Engineer: The target is the molybdopterin synthase sulfur carrier subunit from Verrucomicrobiae, possibly one domain of a longer protein. Its biology is brief: the C-terminal Gly-Gly tail carries the sulfur used to make molybdopterin.
Target sequence: MPVIIRIPSSLRNLADARDNFLTEASTVGEALDCLLKDCPDLKPHLEDERGNLPPFINVFLNEEDIRFLDGKASQCQQGDEISIVAAIAGG
The binder is a nanobody of 123 residues, and this starting design is the first template, the design each candidate is compared with.
Starting binder sequence: QVQLQESGGGLVQAGDSLRLSCAASGRTEYIHTMGWFRQAPGKEREFVAASSRRKTYADSVKGRFTISRNNAKNTVYLQMNSLKPEDTAVYYCVALKFWRDRDTGDLVAEDYWGQGTQVTVSS

A model of the two together, with the target as the first chain:
């Protein structure tokens, strides 16, 4: 039962030029961990020193920011989309 | 680009109600979500409630707090009932703009934060 992670264009070169990553996970955190295991070069862009999301990364679950849900503990279902939103140009 | 003006905080007793308001001004197009976070001294900022296409609440406030929104005024409200001392915090308004970049096709998001309003609940 796949969950779909949408990779922003600015980070696709670190994920073998993929725009999507499919994985089986029950939470957003698990899905992101599977992505980082497969694409370790993404890790410094998606995690700070404590394993939290960096301030310039938003993560959405079905177009809702996970900060307004349960964060990385937010539950995922089959066919859910997790979108990574990065501000590469800076603010 | 977006300024958020909070109001309605204060000192109340346990069991009382308060209503917070937050008005967004400036470049308010594409505001997708408006909501509230809070921060008690010595703790991390935590989610309280948000209004987007739906309304979401932290477990600690479900059934006691109600979020509502007037999109024509770009204003969000938080009705806080049955207040407890544990609700004491600075309450911050947040607005999230959310759109798709026409050049890259990527989702883009920007947050705006208010200065905060103090809510103190004495027992």
């Amino acid at each position: 039962m796949p969950v779909i992670i949408r990779i922003p264009s600015s980070l696709r070169n670190l994920a073998d030029a993929r725009d999507n990553f499919l994985t089986e996970a029950s939470t957003v955190g698990e899905a992101l961990d599977c992505l980082l295991k497969d694409c370790p070069d993404l890790k410094p862009h998606l995690e700070d020193e404590r394993g939290n999301l960096p301030p310039f990364i938003n993560v959405f679950l079905n177009e809702e920011d996970i900060r307004f849900l349960d964060g990385k503990a937010s539950q995922c279902q089959q066919g859910d989309e997790i979108s990574i939103v990065a501000a590469i140009a800076g603010g | 680009q977006v300024q958020l003006q909070e109001s309605g905080g204060g000192l109340v007793q346990a069991g009382d109600s308060l209503r917070l308001s937050c008005a967004a001004s400036g470049r308010t197009e594409y505001i997708h979500t408006m909501g509230w976070f809070r921060q008690a001294p010595g703790k991390e900022r935590e989610f309280v409630a948000a209004s987007s296409r739906r309304k979401t609440y932290a477990d600690s406030v479900k059934g006691r707090f109600t979020i509502s929104r007037n999109n024509a005024k770009n204003t969000v409200y938080l009705q806080m009932n049955s207040l407890k001392p544990e609700d004491t915090a600075v309450y911050y308004c947040v607005a999230l703009k959310f759109w798709r970049d026409r050049d890259t096709g990527d989702l883009v998001a920007e947050d705006y934060w208010g200065q905060g309003t103090q809510v103190t609940v004495s027992s």
Where on the target does it sit?

Analyst: On a surface built from strands and loops, close to that tail. At its center are the target's F60 and F68, with V85 and I88 nearby. Around them lie acidic residues (E63, E64, D65, D70) and two basic ones (R12, R67). In the starting model, the binder's T33, F37, F47, A50, V94 and L96 surround the target's F68, while its long CDR3 reaches F60, V85 and the S9 region. Numbering is sequential along each chain, not an antibody scheme. Both the structures and the outcomes come from a prediction model, not from measurement, and real binding may differ.

Engineer: Start with F98I in CDR3. The binder's F98 lies against the target's F60 and E63. Does an aliphatic side chain do as well as the ring?

Analyst: About as well: the candidate is level with the template by the score, so the template stays. I98 keeps F60 but loses E63. Nearby, the binder's L107 now reaches F60 and V108 reaches I88. Both side chains are hydrophobic, which probably explains why F60 accepts either.

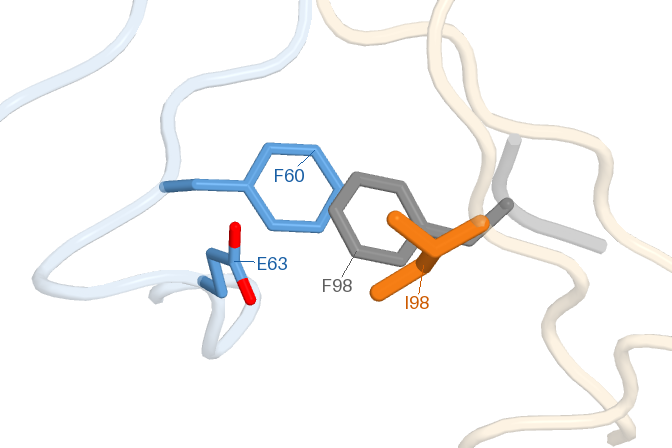
Close-up of F98I, with the old side chain gray, the new one orange and the target's F60 and E63 blue. These views use one predicted model apiece and draw its polar contacts as dashes; the text follows the consensus of the predictions, so the two can differ.

Engineer: Next is a joint candidate, R53G/T56A/D106P/L107Q. In CDR2, R53 forms salt bridges with the target's E63 and E64 and a hydrogen bond to the backbone of N62, while T56 hydrogen-bonds to the backbone of F68. In CDR3, D106 bonds with S9 and pairs with R12, and L107 rests against V85. What happens?

Analyst: It is predicted to weaken binding greatly, and the template is kept. The model finds no dependable placement for any of the four new residues. Losing charged and polar partners at several points likely contributes, but the four swaps can't be separated.

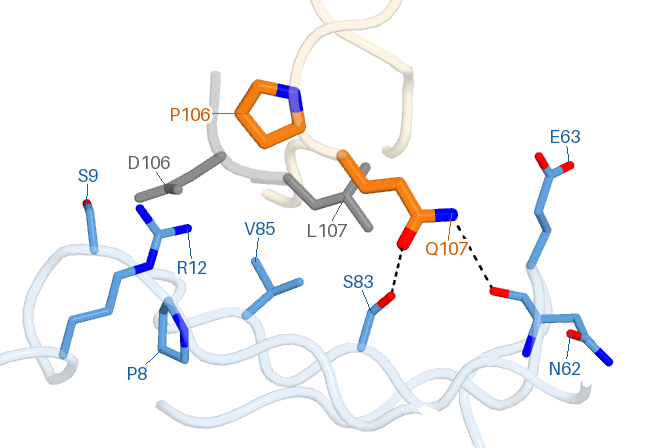
Close-up of D106P and L107Q, with the target's P8, S9, R12, N62, E63, S83 and V85.

Engineer: Now a small one, A109S in CDR3. The binder's A109 touches only the target's F60. Does one hydroxyl matter?

Analyst: It seems to: the candidate is expected to be a stronger binder, and it becomes the template. S109 still touches F60, and it adds a hydrogen bond to the target's N58 and backbone pairing with A86 and I88. The binder's W99, V108 and E110 now also meet I88. The likely reason is that serine stays small while offering a polar group to N58.

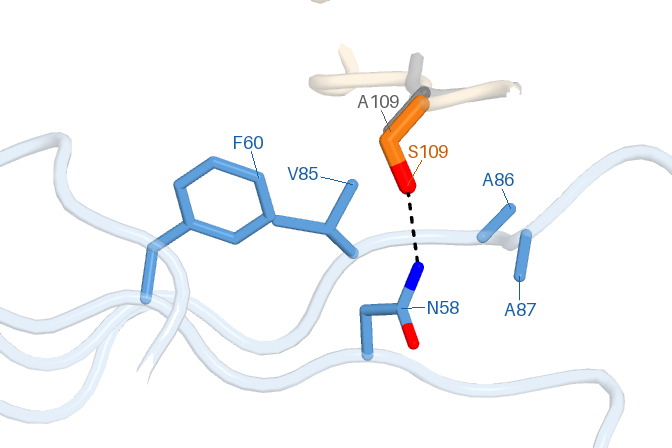
Close-up of A109S, with the target's N58, F60, V85, A86 and A87.

Engineer: On that template, take R54K/V94P/F98E/D111Y. R54 in CDR2 only grazes the target's E64 and L69. In CDR3, V94 rests on F68, F98 touches F60, E63 and V85, and D111 forms a salt bridge with R67. How does the set fare?

Analyst: Badly. By the model it is far less likely to bind, so the template is unchanged. K54 merely grazes L69, and P94 has no steady contact. E98 still touches F60 but sets a negative charge near the target's E63. Y111 bonds to D65 and lies against R67, without the salt bridge. Repulsion at E63 may be part of the cause, though nothing here isolates it.

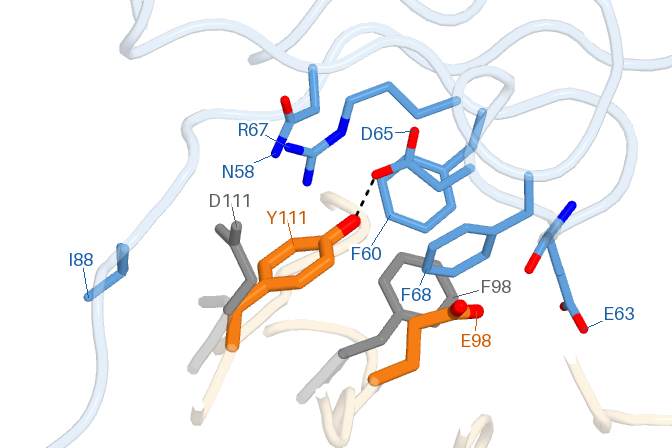
Close-up of F98E and D111Y, with the target's N58, F60, E63, D65, R67, F68 and I88.

Engineer: Back to position 109, with S109Y. The serine bonds to the target's N58, touches F60 and pairs through its backbone with A86 and I88. Would a large aromatic gain more surface?

Analyst: It gains surface, yet the candidate is inferior by the score, and the template remains. Y109 spreads over the target's N58, F60, V85, A86 and A87, but the N58 hydrogen bond and the backbone pairing are gone. Tyrosine is probably too bulky to keep the serine's close arrangement.

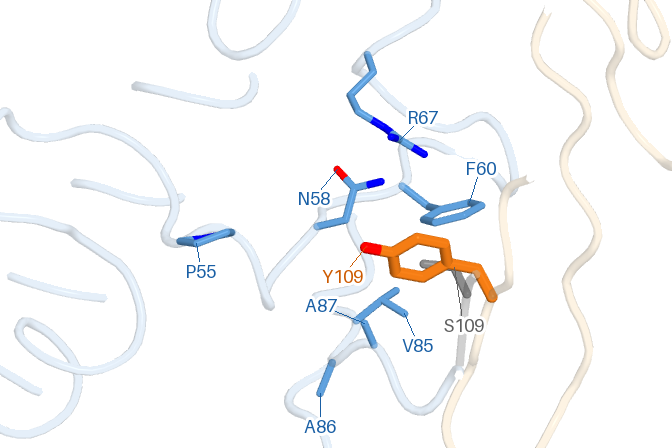
Close-up of S109Y, with the target's P55, N58, F60, R67, V85, A86 and A87.

Engineer: One residue along is E110Y. The binder's E110 lies against the target's I88 and G90. Does a tyrosine suit that spot?

Analyst: The swap is predicted to destabilize the complex, so it is not carried forward. Y110 touches the same two residues, and the only recorded loss is the binder's W99 leaving I88. Those contacts explain little of the drop.

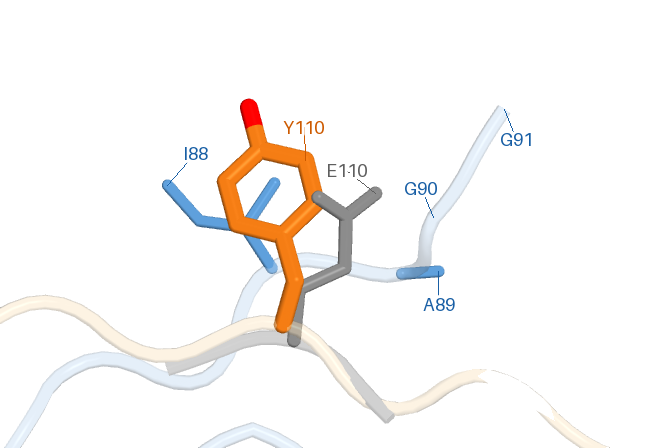
Close-up of E110Y, with the target's I88, A89, G90 and G91.

Engineer: Then V108G, also in CDR3. The binder's V108 rests on the target's I88. What if that side chain is removed?

Analyst: The candidate is expected to be a weaker binder, and the template holds. G108 just skims V85 and A86. Elsewhere, the binder's R100 gains a salt bridge with E63 while R53 loses its own, and S109 no longer pairs with the backbone of A86. Glycine has no side chain to cover I88, which is a plausible reason.

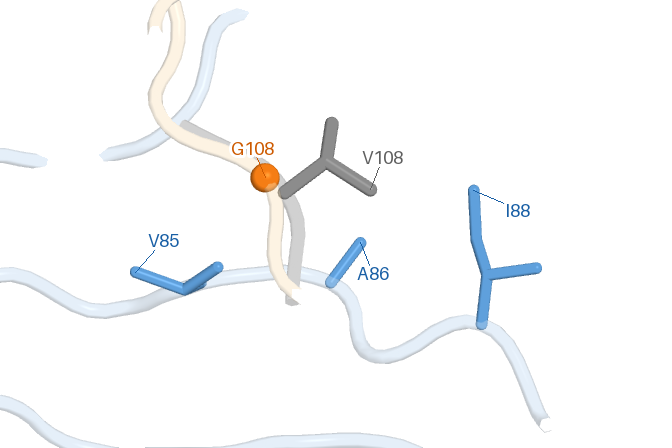
Close-up of V108G, with the target's V85, A86 and I88.

Engineer: Position 110 again, this time E110Q. The glutamate sits against the target's I88 and G90. The shape is nearly the same, but the charge goes.

Analyst: That candidate is superior by the score and becomes the new template. Q110 keeps I88 and G90 and adds a hydrogen bond to the backbone of the target's A89. The salt bridge between the binder's D106 and R12 drops out of this model, so the gain comes despite a loss. A neutral amide that can hydrogen-bond probably fits better here than a charge.

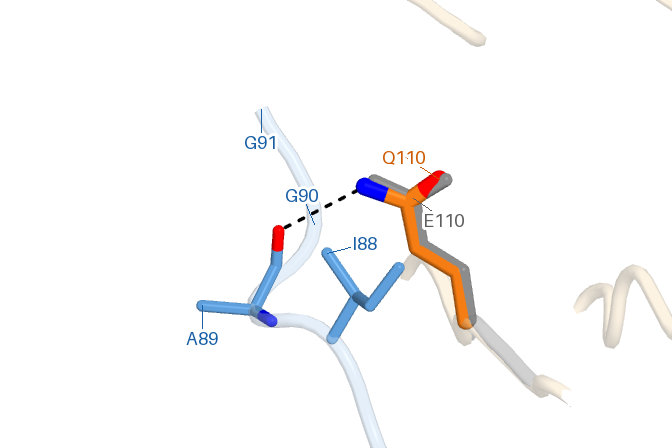
Close-up of E110Q, with the target's I88, A89, G90 and G91.

Engineer: Another set: R54N/L96V/L107G/Y112K. R54 grazes the target's E64 and L69. L96 covers F60 and F68, L107 touches V85 and pairs with the backbone of A86, and Y112 lies on G90. Where does this land?

Analyst: There is no real change in predicted binding, so the template stays. N54 hydrogen-bonds to E64, and the binder's D106 regains R12. Against that, V96 keeps only F68, G107 keeps only its backbone bond, and K112 just brushes G91. Gains and losses may cancel, but the set doesn't show which swap does what.

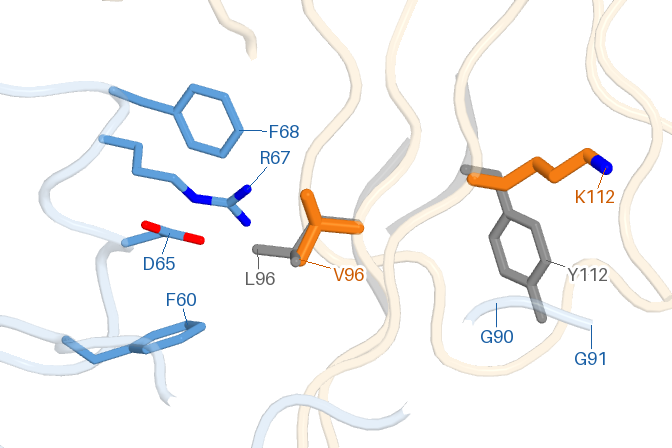
Close-up of L96V and Y112K, with the target's F60, D65, R67, F68, G90 and G91.

Engineer: And S52G/R53K/L96E/R100Y? In CDR2, S52 hydrogen-bonds to the target's E64, which R53 now only grazes. In CDR3, L96 covers F60 and F68, and R100 has no steady partner. Putting a glutamate between two phenylalanines looks risky.

Analyst: Even so, the set is predicted to strengthen binding, and it becomes the template. E96 still touches F60 and F68 and forms a salt bridge with the target's R67, though it also sits near the like-charged D65. K53 bonds to the backbone of N62 and rests on E64, Y100 bonds to E63, and the unchanged R54 now pairs with E64. G52 touches nothing steadily. The opposite charges of E96 and R67 offer a reasonable explanation, but credit belongs to the set.

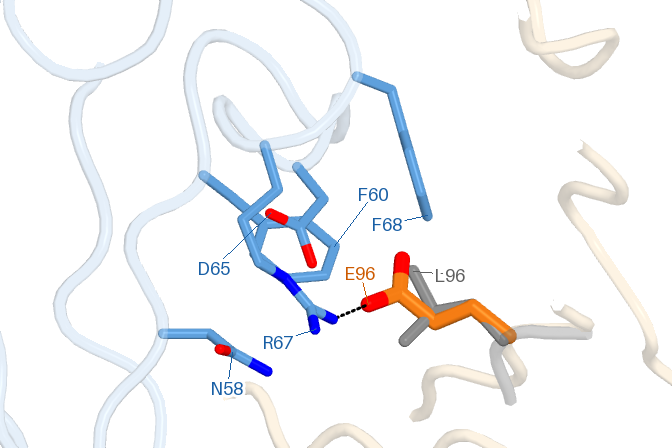
Close-up of L96E, with the target's N58, F60, D65, R67 and F68.

Engineer: F98Y next. The binder's F98 touches the target's F60 and E63. Does adding a hydroxyl to the ring help?

Analyst: Neither help nor harm shows: the candidate is as likely to bind as the template, by the model, and the template is retained. Y98 touches the same two residues. The ring is kept and the hydroxyl finds no recorded partner, which fits a level result.

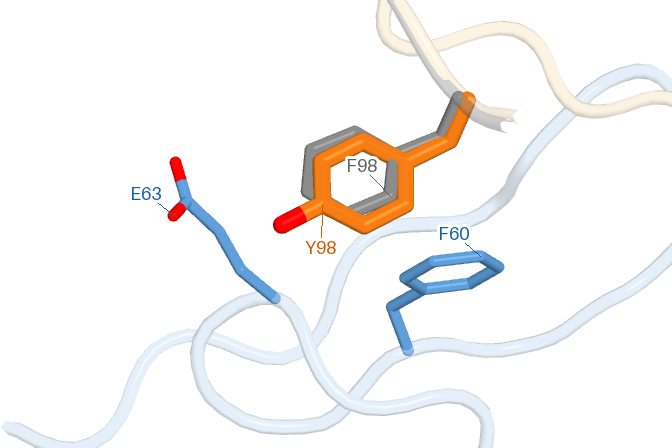
Close-up of F98Y, with the target's F60 and E63.

Engineer: What about G105Y, a large aromatic at a CDR3 position that has no steady contact with the target?

Analyst: It is expected to bind about as well as the template, which stays in place. Y105 finds no steady contact either. The swap probably matters little because the side chain doesn't engage the target.

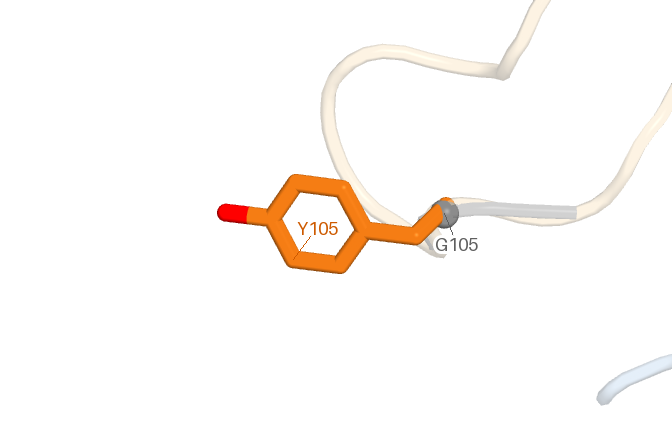
Close-up of G105Y, with no target residue close enough to be drawn.

Engineer: Y112V, then. The binder's Y112 lies against the target's G90, near the tail. Is that contact needed?

Analyst: Apparently not: the complex is predicted to be neither stabilized nor destabilized, and the template doesn't change. V112 has no steady contact, and the binder's D111 loses its backbone bond with G90. The contact with G90 seems to contribute little.

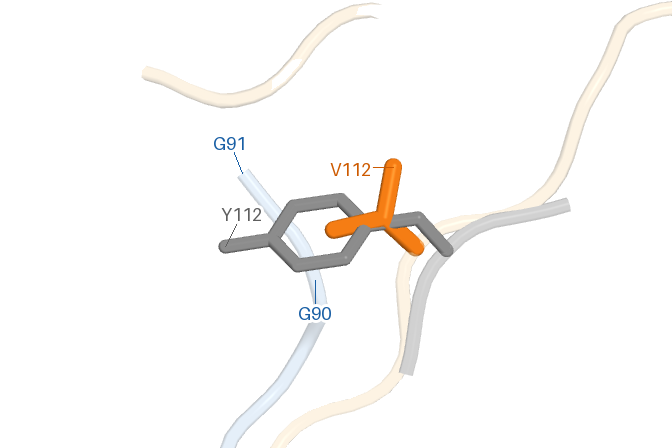
Close-up of Y112V, with the target's G90 and G91.

Engineer: Now F98V/Y100R/Q110Y/D111E. F98 touches the target's F60 and E63, and Y100 bonds to E63. Q110 rests on I88 and G90 and bonds to the backbone of A89. D111 has its salt bridge with R67 and a backbone bond with G90. Can this set hold together?

Analyst: By the score it is far inferior, so the template survives. V98 keeps only F60, R100 has no steady contact, and Y110 keeps I88 but loses G90 and the A89 bond. E111 does keep the salt bridge with R67. The lost polar contacts may share the blame, but the swaps can't be ranked.

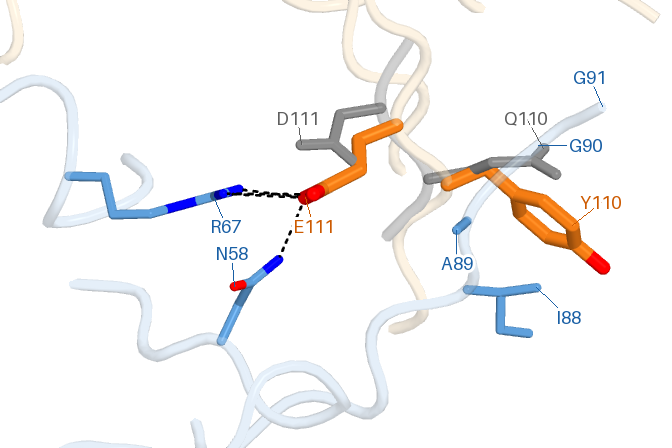
Close-up of Q110Y and D111E, with the target's N58, R67, I88, A89, G90 and G91.

Engineer: D111N alone tests that salt bridge. The aspartate pairs with the target's R67 and bonds through its backbone with G90. Does removing the charge cost anything?

Analyst: Nothing noticeable: predicted binding is on a par with the template, which is kept. N111 hydrogen-bonds to R67 instead, although the binder's W99 and Q110 lose I88. Asparagine is still polar enough to engage R67, and E96 may still supply a negative charge there.

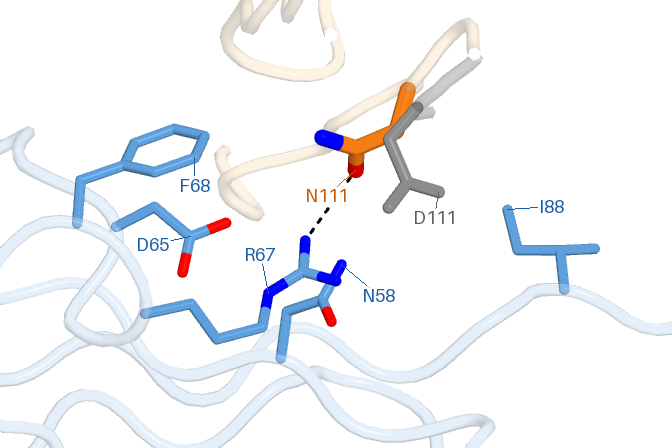
Close-up of D111N, with the target's N58, D65, R67, F68 and I88.

Engineer: And R54Q/D106E/L107W/V108M? R54 pairs with the target's E64. D106 touches P8, bonds with S9 and pairs with R12. L107 covers F60 and V85, and V108 covers I88.

Analyst: This candidate is expected to be a much weaker binder, so the template stands. Q54 only grazes E64. E106 keeps P8 and S9 but loses R12, W107 skims E63 and V85, and M108 still covers I88. Two salt bridges disappear, a plausible cause, but no swap is tested alone.

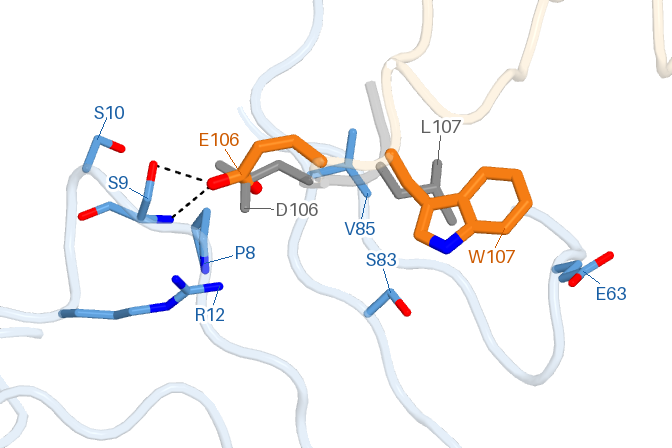
Close-up of D106E and L107W, with the target's P8, S9, S10, R12, E63, S83 and V85.

Engineer: Which design is the overall best, then?

Analyst: The current template, which carries S52G, R53K, L96E, R100Y, A109S and E110Q. It is predicted to bind far more strongly than the starting design, and its modelled interface is confident.
Best binder sequence: QVQLQESGGGLVQAGDSLRLSCAASGRTEYIHTMGWFRQAPGKEREFVAASGKRKTYADSVKGRFTISRNNAKNTVYLQMNSLKPEDTAVYYCVAEKFWYDRDTGDLVSQDYWGQGTQVTVSS

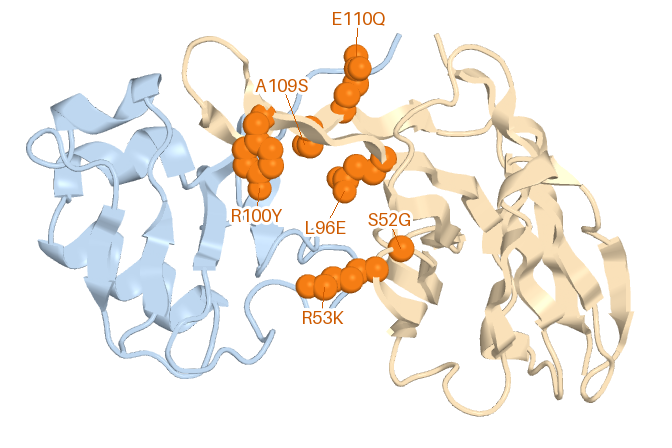
The whole final complex, with the target pale blue, the binder pale orange and the side chains that differ from the start as orange spheres.

Engineer: What does this target want from a binder?

Analyst: The predictions favor a hydrophobic center with well-matched polar contacts around it. The binder's T33, F37, F47, A50 and V94 surround the target's F68; of these only V94 is varied, in a set that fails. At 98, facing F60, phenylalanine, isoleucine and tyrosine do equally well, while glutamate and valine appear only in failing sets.

The clearest lessons come from single swaps. Position 109 favors a small serine over alanine or tyrosine. Position 110 favors glutamine over glutamate, and tyrosine does poorly there. Position 108 needs a side chain over I88, since glycine is worse.

Charge matching is a softer lesson, because those swaps come in sets. Glutamate at 96 facing R67, lysine at 53 near N62 and E64, and tyrosine at 100 near E63 arrive together in a set that improves. Keeping D106 by S9 and R12 looks prudent, as both of its replacements sit in failing sets. At 111, aspartate and asparagine are equivalent.

Positions 105 and 112 look tolerant, so they are poor places to seek gains. What to avoid is bulk at 109 and 110, an empty position 108 and, more tentatively, negative charge beside E63 or several contact residues changed at once.